# Reading a minibinder's interface with a halobacterial peroxiredoxin

The covered surface of the target, a peroxiredoxin family protein from Halobacteria, centred on one helix. On one side lay the target's N-terminus and a C-terminal strand bearing a pair of phenylalanines near its end; on the other lay a helix and loop containing methionine and proline. A 75-residue minibinder placed two helices across this surface. All the structures below were computed, and every statement about binding came from a prediction, not a measurement.

Target sequence: MDKIGIIVSNENPKSLAMAMNLGHTALASNIEVITYFTFDGLTHLMEGEKDLSAIEPLLDAGMPNPYDLLDQFVADGSDLVSTVACTTTLDMLEWEQEAMDDSVTTKFAGAATFLNEVDDADQVFTF

Starting binder: NIFAEQVKRLLQITPKILQQIVAQGAVTRKNVKNVKIFIKWLRNEVRKEGLETEEIAREFDKIERQLDYMERLLN

Here is the predicted structure of the unmutated complex.
Amino acid sequence: MDKIGIIVSNENPKSLAMAMNLGHTALASNIEVITYFTFDGLTHLMEGEKDLSAIEPLLDAGMPNPYDLLDQFVADGSDLVSTVACTTTLDMLEWEQEAMDDSVTTKFAGAATFLNEVDDADQVFTF
Amino acid sequence: NIFAEQVKRLLQITPKILQQIVAQGAVTRKNVKNVKIFIKWLRNEVRKEGLETEEIAREFDKIERQLDYMERLLN
């Protein structure tokens, strides 16, 4: 297995937790991971504090903070990792690309570019 | 149920990825611990929703056994 795609389409930090745990597990095996943030999922890439109240029991149980996992994913991933902010969603929300956190956003692209990038992927997941 | 389908797909691919980690000699205490916590949480969520069929339970059991094996490699 050489490549997977992940779509994160909602703002729930549980969705990010699923995406990042899968992504880190794949990265540990040198699998290329392309993660596409679209619709409400784009908020995970924004600058600023995140509301973790929905996952507080998971944090208490020892699960790493999914936003820390996102930071590590980009920092550790090198050429194997892409975190793609959906340009269609940015345009619809009238957000500037500068509203995205540069430390966790590796690329800006639309759905067509993403689909081309994952055309040869072993599997694509949606969270 | 969308959550059930997401879980089934995740459970099908996880053993393949874990086997690849073992084959590459890339097992670490950090990645075993993190995956174990995640799988335990995911199984609890499936149970809360009443979605743990016999098939899903067998897939969780398989992954948990594989994680226990990976943990023994670290000792």

Each trial mutated the current lead, meaning the best binder up to that point.

## The contacts of the two helices

Trial 1 changed Q to L at position 6 and Q to V at position 20, and with these mutations, predicted binding came out weaker than for the starting design. In helix 1, binder Q6 had hydrogen-bonded to the backbone of target T126, and binder Q20 to target M1 and S29. Neither new side chain could make such bonds, but the pose was uncertain and the two effects could not be separated.

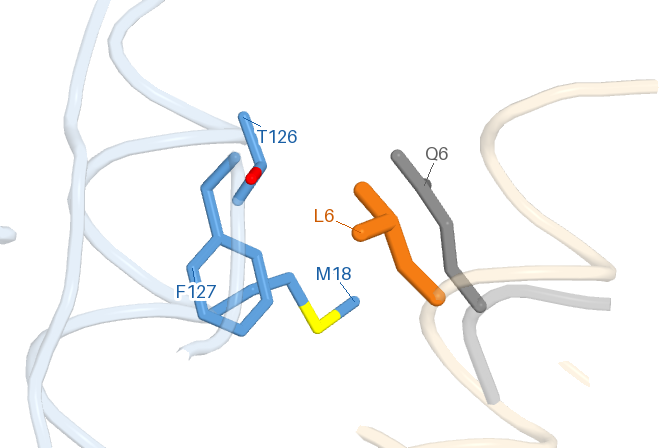
Q to L at position 6 near target M18, T126 and F127, with the old binder laid onto the new pose (old side chain gray, new one orange, target residues blue). Here and below, any dashes link polar atoms that lie close in one sampled model; only those that persist from model to model count as bonds in the text.

In the presence of trial 2's mutations, L to K at position 42 and E to Q at position 45, modelled binding appeared diminished. In helix 2, binder L42 had grazed target M18, and binder E45 target K14. No reliable pose emerged, though adding a positive charge and removing a negative one near a target lysine may have been unfavorable.

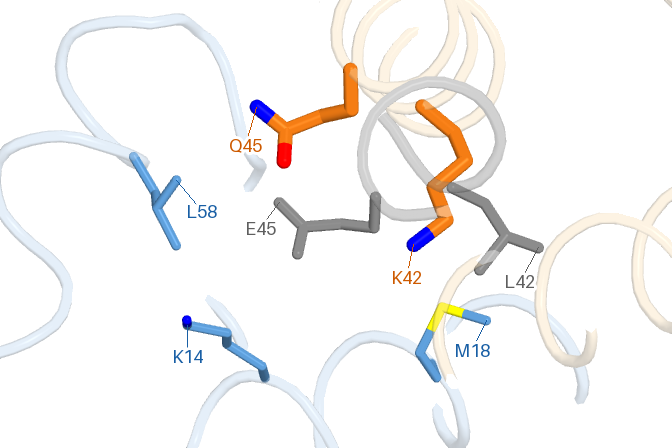
L to K at position 42 and E to Q at position 45, with target K14, M18 and L58.

Trial 3 checked Q to T at position 20 in silico, and it looked like a wash, so the lead was kept. Binder Q20 had bonded to target M1 and S29 and rested against target I31. Threonine is polar but shorter, and the variant could not be placed with confidence, so the contacts did not explain this tolerance.

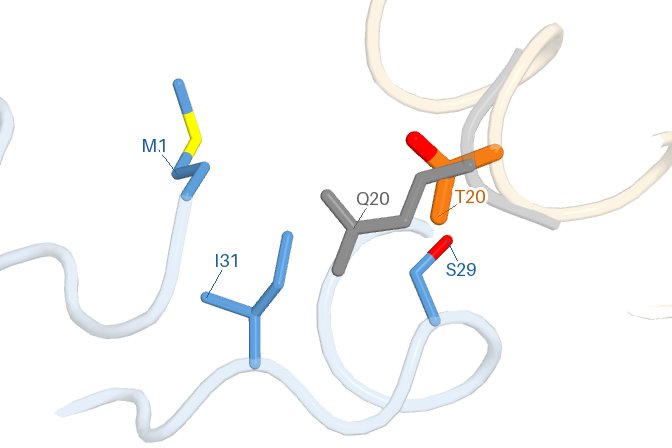
Q to T at position 20, with target M1, S29 and I31.

Predicted binding by the trial 4 variant, L to P at position 10, trailed that of the current lead. Binder L10 had leaned on target F127. The new pose was unresolved, but proline lacks the amide hydrogen that a helix needs and probably distorted helix 1.

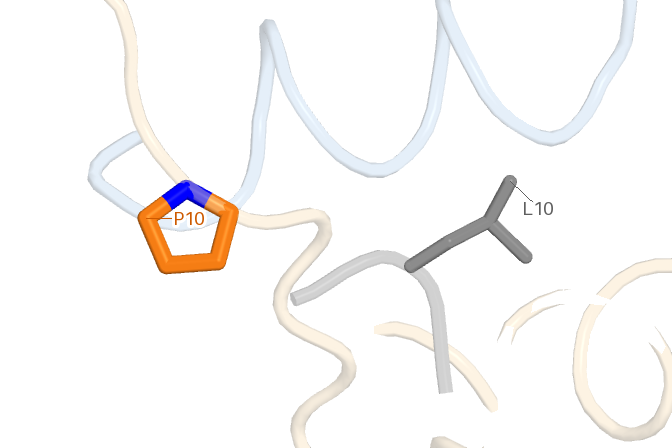
L to P at position 10, with the old binder laid onto the new pose.

## The binder's loop and the helices on either side

Trial 5 assessed A to K at position 26 with N to K at position 44, and computed binding was stronger than that of the current lead. Binder A26, in the loop, had only brushed target A28, whereas the longer lysine hydrogen-bonded to target N30. Binder position 44 had no persistent contact either way, and binder V35 lost its packing against target T25. The new bond was the likelier cause, although neither mutation was tested alone. Both were carried forward.

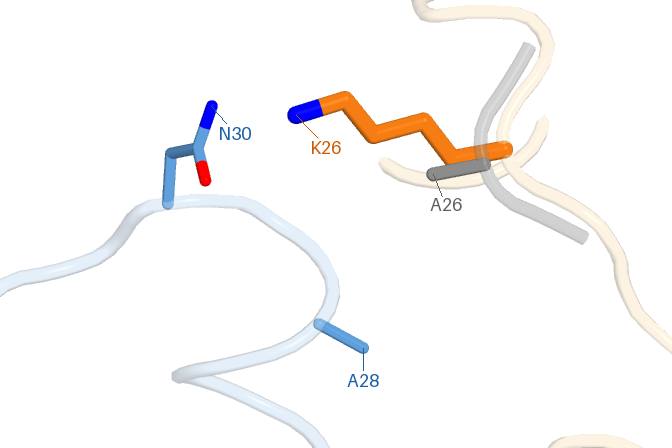
A to K at position 26, with target A28 and N30.

With I to F at position 37 in trial 6, predicted binding came out far weaker than for the current lead. Binder I37, in helix 2, had fitted against target A61, G62 and M63. A rigid aromatic ring may have suited this turn poorly, but there was no dependable pose to confirm it.

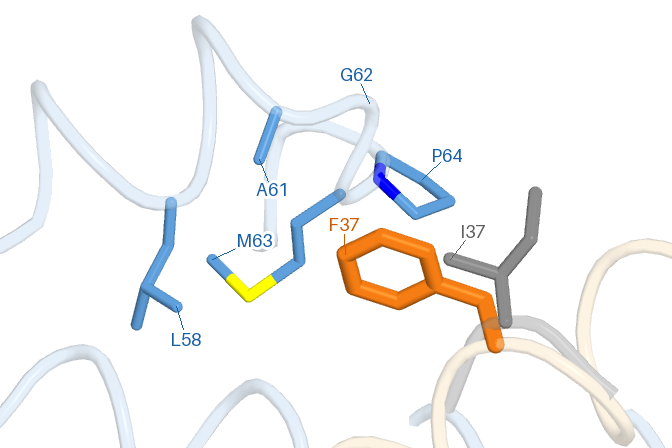
I to F at position 37, with target L58 and A61 through P64.

Trial 7 introduced L to R at position 10 and Q to M at position 24, and in their presence modelled binding appeared greatly diminished. Binder L10 had sat against target M18 and F127, while binder Q24 had hydrogen-bonded to target S29. A charge in a greasy patch or the loss of those bonds could each have hurt; the uncertain pose left the question open.

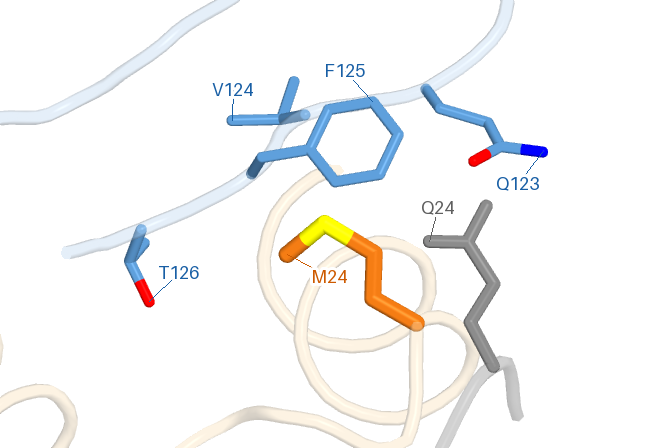
Q to M at position 24 near target Q123 through T126, with the old binder laid onto the new pose.

## The target's terminal strand and central helix

Checked in silico in trial 8, R to Q at position 9 looked like an upgrade, and it joined the lead. Binder R9 had packed against target F125 and hydrogen-bonded to the backbone of target V124. Glutamine kept the packing and lost the bond, so the contacts did not account for the gain. Perhaps a shorter, neutral side chain was easier to accommodate beside the strand.

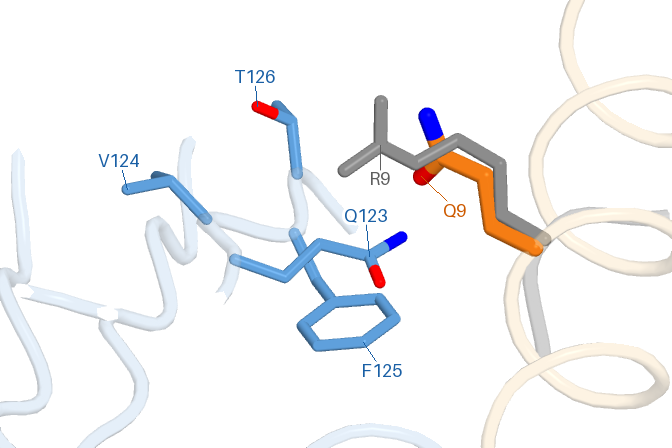
R to Q at position 9, with target Q123 through T126.

Computed binding by the trial 9 variant, I to T at position 17 plus N to G at position 34, fell far behind that of the current lead. Binder I17 had nestled among target T25, A26 and I31, and binder N34 had skimmed target N21 and P64. The variant had no trustworthy pose. Threonine offered less nonpolar surface and glycine could have loosened helix 2, so either might have been responsible.

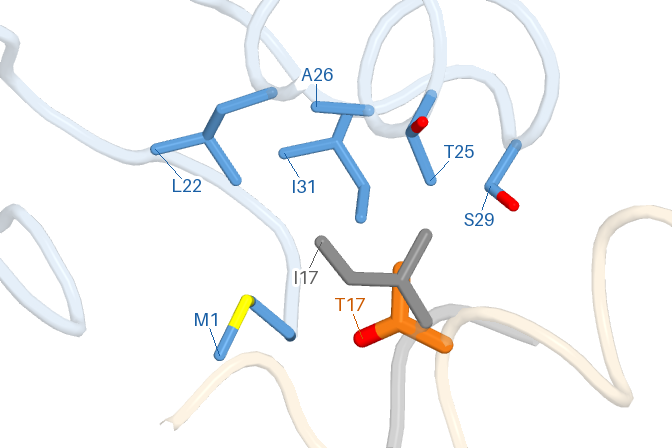
I to T at position 17, with target residues including T25, A26 and I31.

The variant assessed in trial 10 carried Q to S at position 24 and K to S at position 26, and its predicted binding was weaker than the current lead's. Binder Q24 and K26 had hydrogen-bonded to target S29 and N30, respectively. Binder S24 held no lasting contact, and S26 merely grazed target A28. Serine was apparently too short to reach those partners at the end of the target helix.

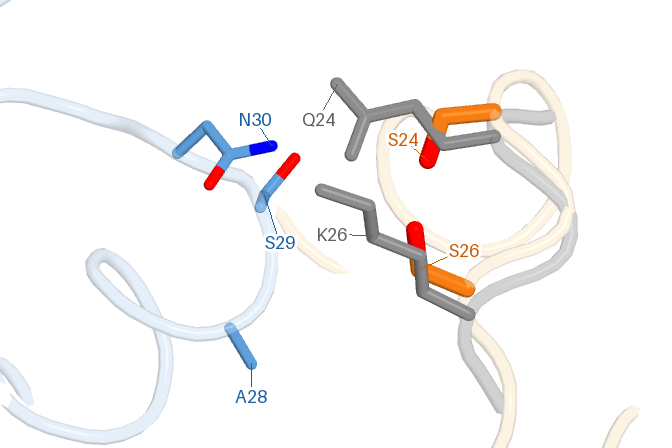
Q to S at position 24 and K to S at position 26, with target A28, S29 and N30.

With I to E at position 2 and L to V at position 10 in trial 11, modelled binding came out stronger than for the current lead. Binder L10 had contacted target M18, L22 and F127; valine kept only F127, while binder L42 settled against target M18. Binder position 2 had no stable contact before or after. The smaller valine may have let the helices resettle, or glutamate may have suited the start of helix 1. Both mutations were kept.

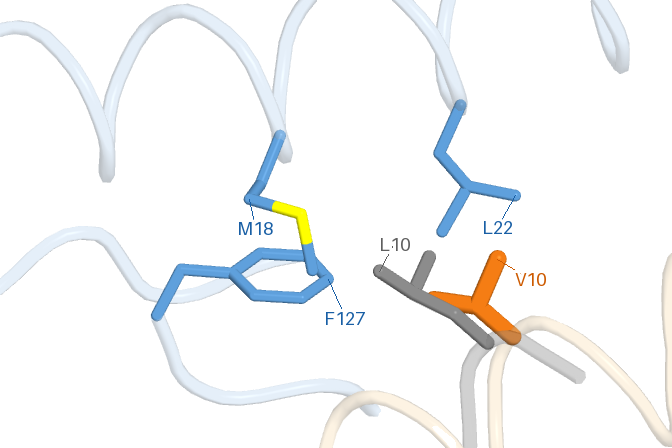
L to V at position 10, with target M18, L22 and F127.

In the presence of Q to R at position 9, which restored the starting residue in trial 12, predicted binding appeared sharply diminished. Like glutamine, arginine lay against target F125, and it also regained the bond to the backbone of target V124. That extra bond had now accompanied the poorer result in two backgrounds, possibly because partly burying a charge cost more than the bond returned.

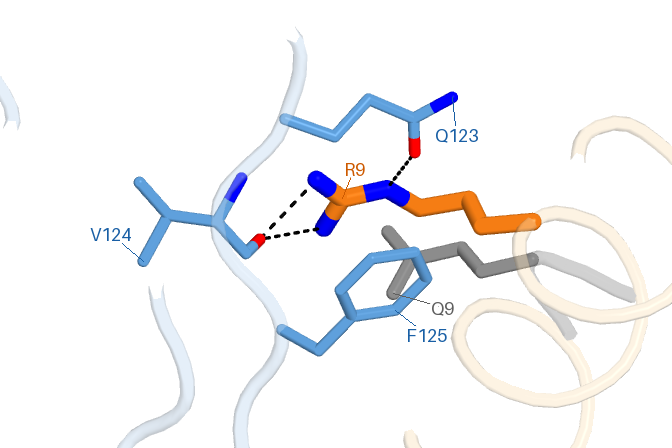
Q to R at position 9, with target Q123, V124 and F125.

## The nonpolar middle of the interface

Trial 13 checked I to F at position 37 in silico again, on the newer lead, and it looked like a major downgrade. Here binder I37 had only light contact with target G62, M63 and P64. Phenylalanine packed against target A61, G62 and M63, and binder Q20 gained contact with target I31. The fuller packing did not explain the loss, though fitting the ring may have introduced strain.

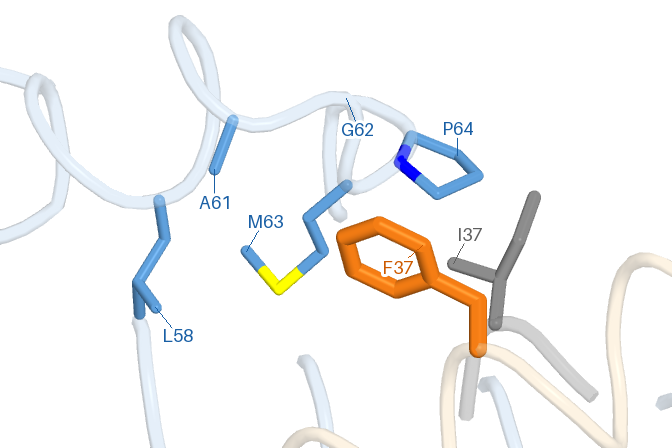
I to F at position 37, beside target L58, A61, G62, M63 and P64.

Modelled binding by the trial 14 variant, I to Y at position 17 with Q to N at position 24, trailed the current lead's by a wide margin. Tyrosine kept isoleucine's partners, target T25, A26 and I31, and added target M1, I4 and L22. However, binder N24 scarcely reached target S29, to which Q24 had bonded, and binder Q20 lost its bonds to the backbone of target M1 and S29. The bulky ring may have wedged this end of helix 1 away, or the shorter amide may have failed to hold it.

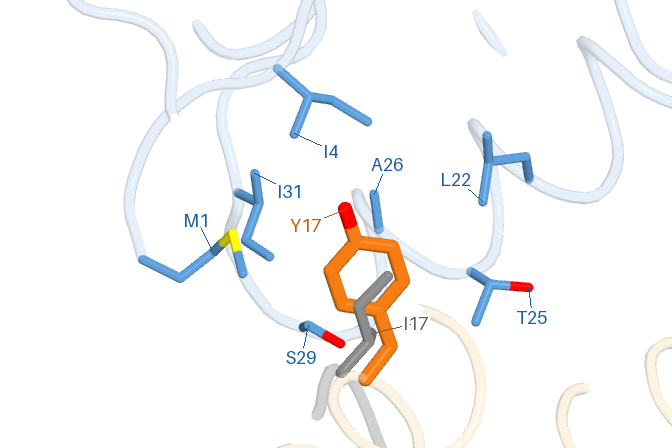
I to Y at position 17, with target M1, I4, L22, T25, A26, S29 and I31.

Trial 15 assessed F to S at position 38, and computed binding was far weaker than that of the current lead. Binder F38 had rested on target N21, and in the starting design on target M18 and M63 as well. No convincing pose was found, but a small polar serine would probably have left a gap beneath helix 2.

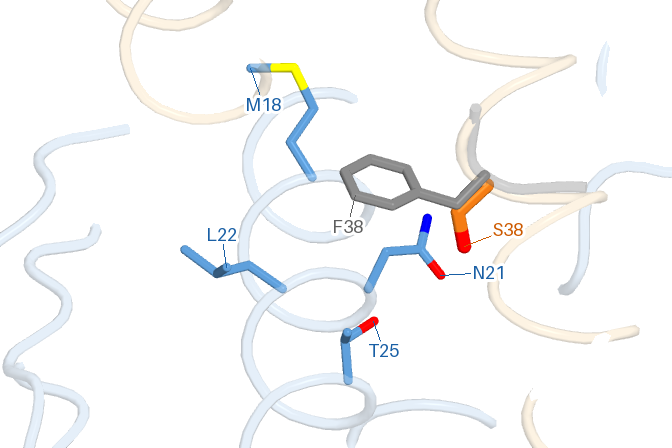
F to S at position 38, with target M18, N21, L22 and T25.

## Along the face of the target helix

With V to N at position 35 in trial 16, predicted binding came out far stronger than for the current lead, and the mutation was carried forward. Binder V35 had simply packed against target T25, whereas asparagine hydrogen-bonded to both target N21 and T25. Its amide, able to donate and accept, likely matched these polar residues better. Elsewhere, binder F3 and Q6 gained contact with target M18 as binder W41 lost it. Binder Q9 took over Q6's bond to the backbone of target T126, and binder Q20 lost its bond to the backbone of target S29.

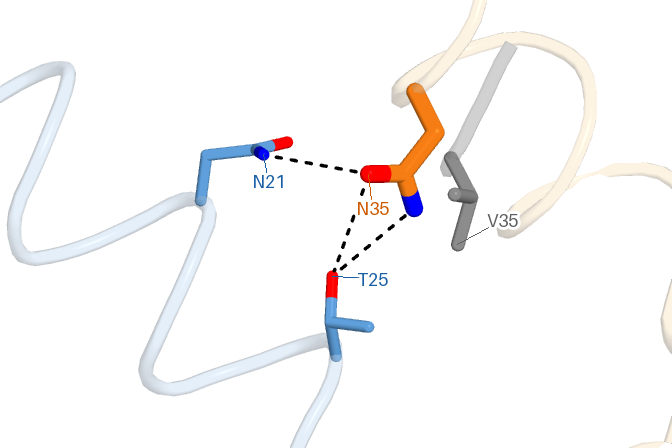
V to N at position 35, with target N21 and T25.

In the presence of trial 17's mutations, V to S at position 10 and K to T at position 30, modelled binding appeared much diminished. Binder V10 had packed against target F127, but serine only brushed target M18 and F127. Binder T30 lacked lysine's faint contact with target Q72, and binder N34 came away from target P64. Lost nonpolar contact at position 10 was a plausible cause, though not an isolated one.

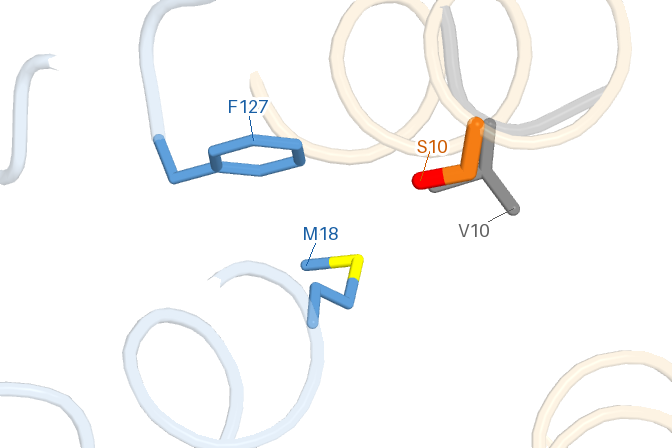
V to S at position 10, with target M18 and F127.

Checked in silico in trial 18, N to H at position 31 looked like a downgrade. Binder N31, early in helix 2, had lightly touched target H24, T25 and A28, while histidine sat more firmly against A28 alone. The contacts gave no clear reason for the decline.

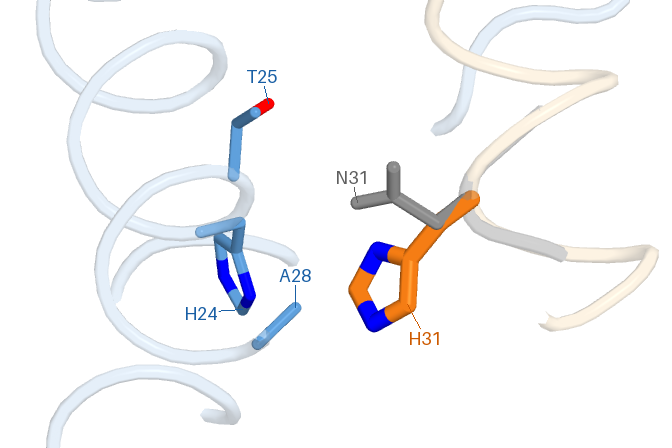
N to H at position 31, with target H24, T25 and A28.

## The whole interface

The best design was the trial 16 variant, with a confidently modelled interface and predicted binding far stronger than at the start. It differed from the starting binder in carrying E2, Q9, V10, K26, N35 and K44.

Final binder: NEFAEQVKQVLQITPKILQQIVAQGKVTRKNVKNNKIFIKWLRKEVRKEGLETEEIAREFDKIERQLDYMERLLN

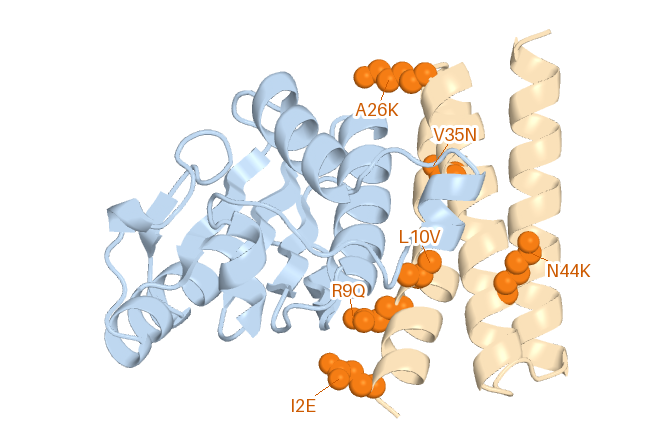
The final complex, with the target pale blue, the binder pale orange and side chains that differ from the start as orange spheres.

The predictions favored a nonpolar core of carefully sized side chains. On helix 1, that meant binder V10 against target F127, and binder I13, I17 and I21 running from target F125 across T25 and A28. On helix 2, it meant isoleucine at position 37 beside target G62, with aromatic binder F38 over target M18 and N21, and binder W41 against target K14 and L58. Binder positions 13, 21 and 41 were never varied.

Among polar contacts, the predictions most clearly favored binder N35, facing target N21 and T25, and neutral glutamine at binder position 9 beside the strand. They also favored long side chains at binder positions 24 and 26 to reach target S29 and N30, and the final model paired binder E45 with target K14 in a salt bridge.

The binder residues to avoid, by these predictions, were arginine at 9, proline at 10, histidine at 31, phenylalanine at 37 and serine at 38. Paired mutations also cast doubt on charged or polar residues at 10 and on threonine or tyrosine at 17. Matching size and polarity to each patch appeared to count for more than adding contacts.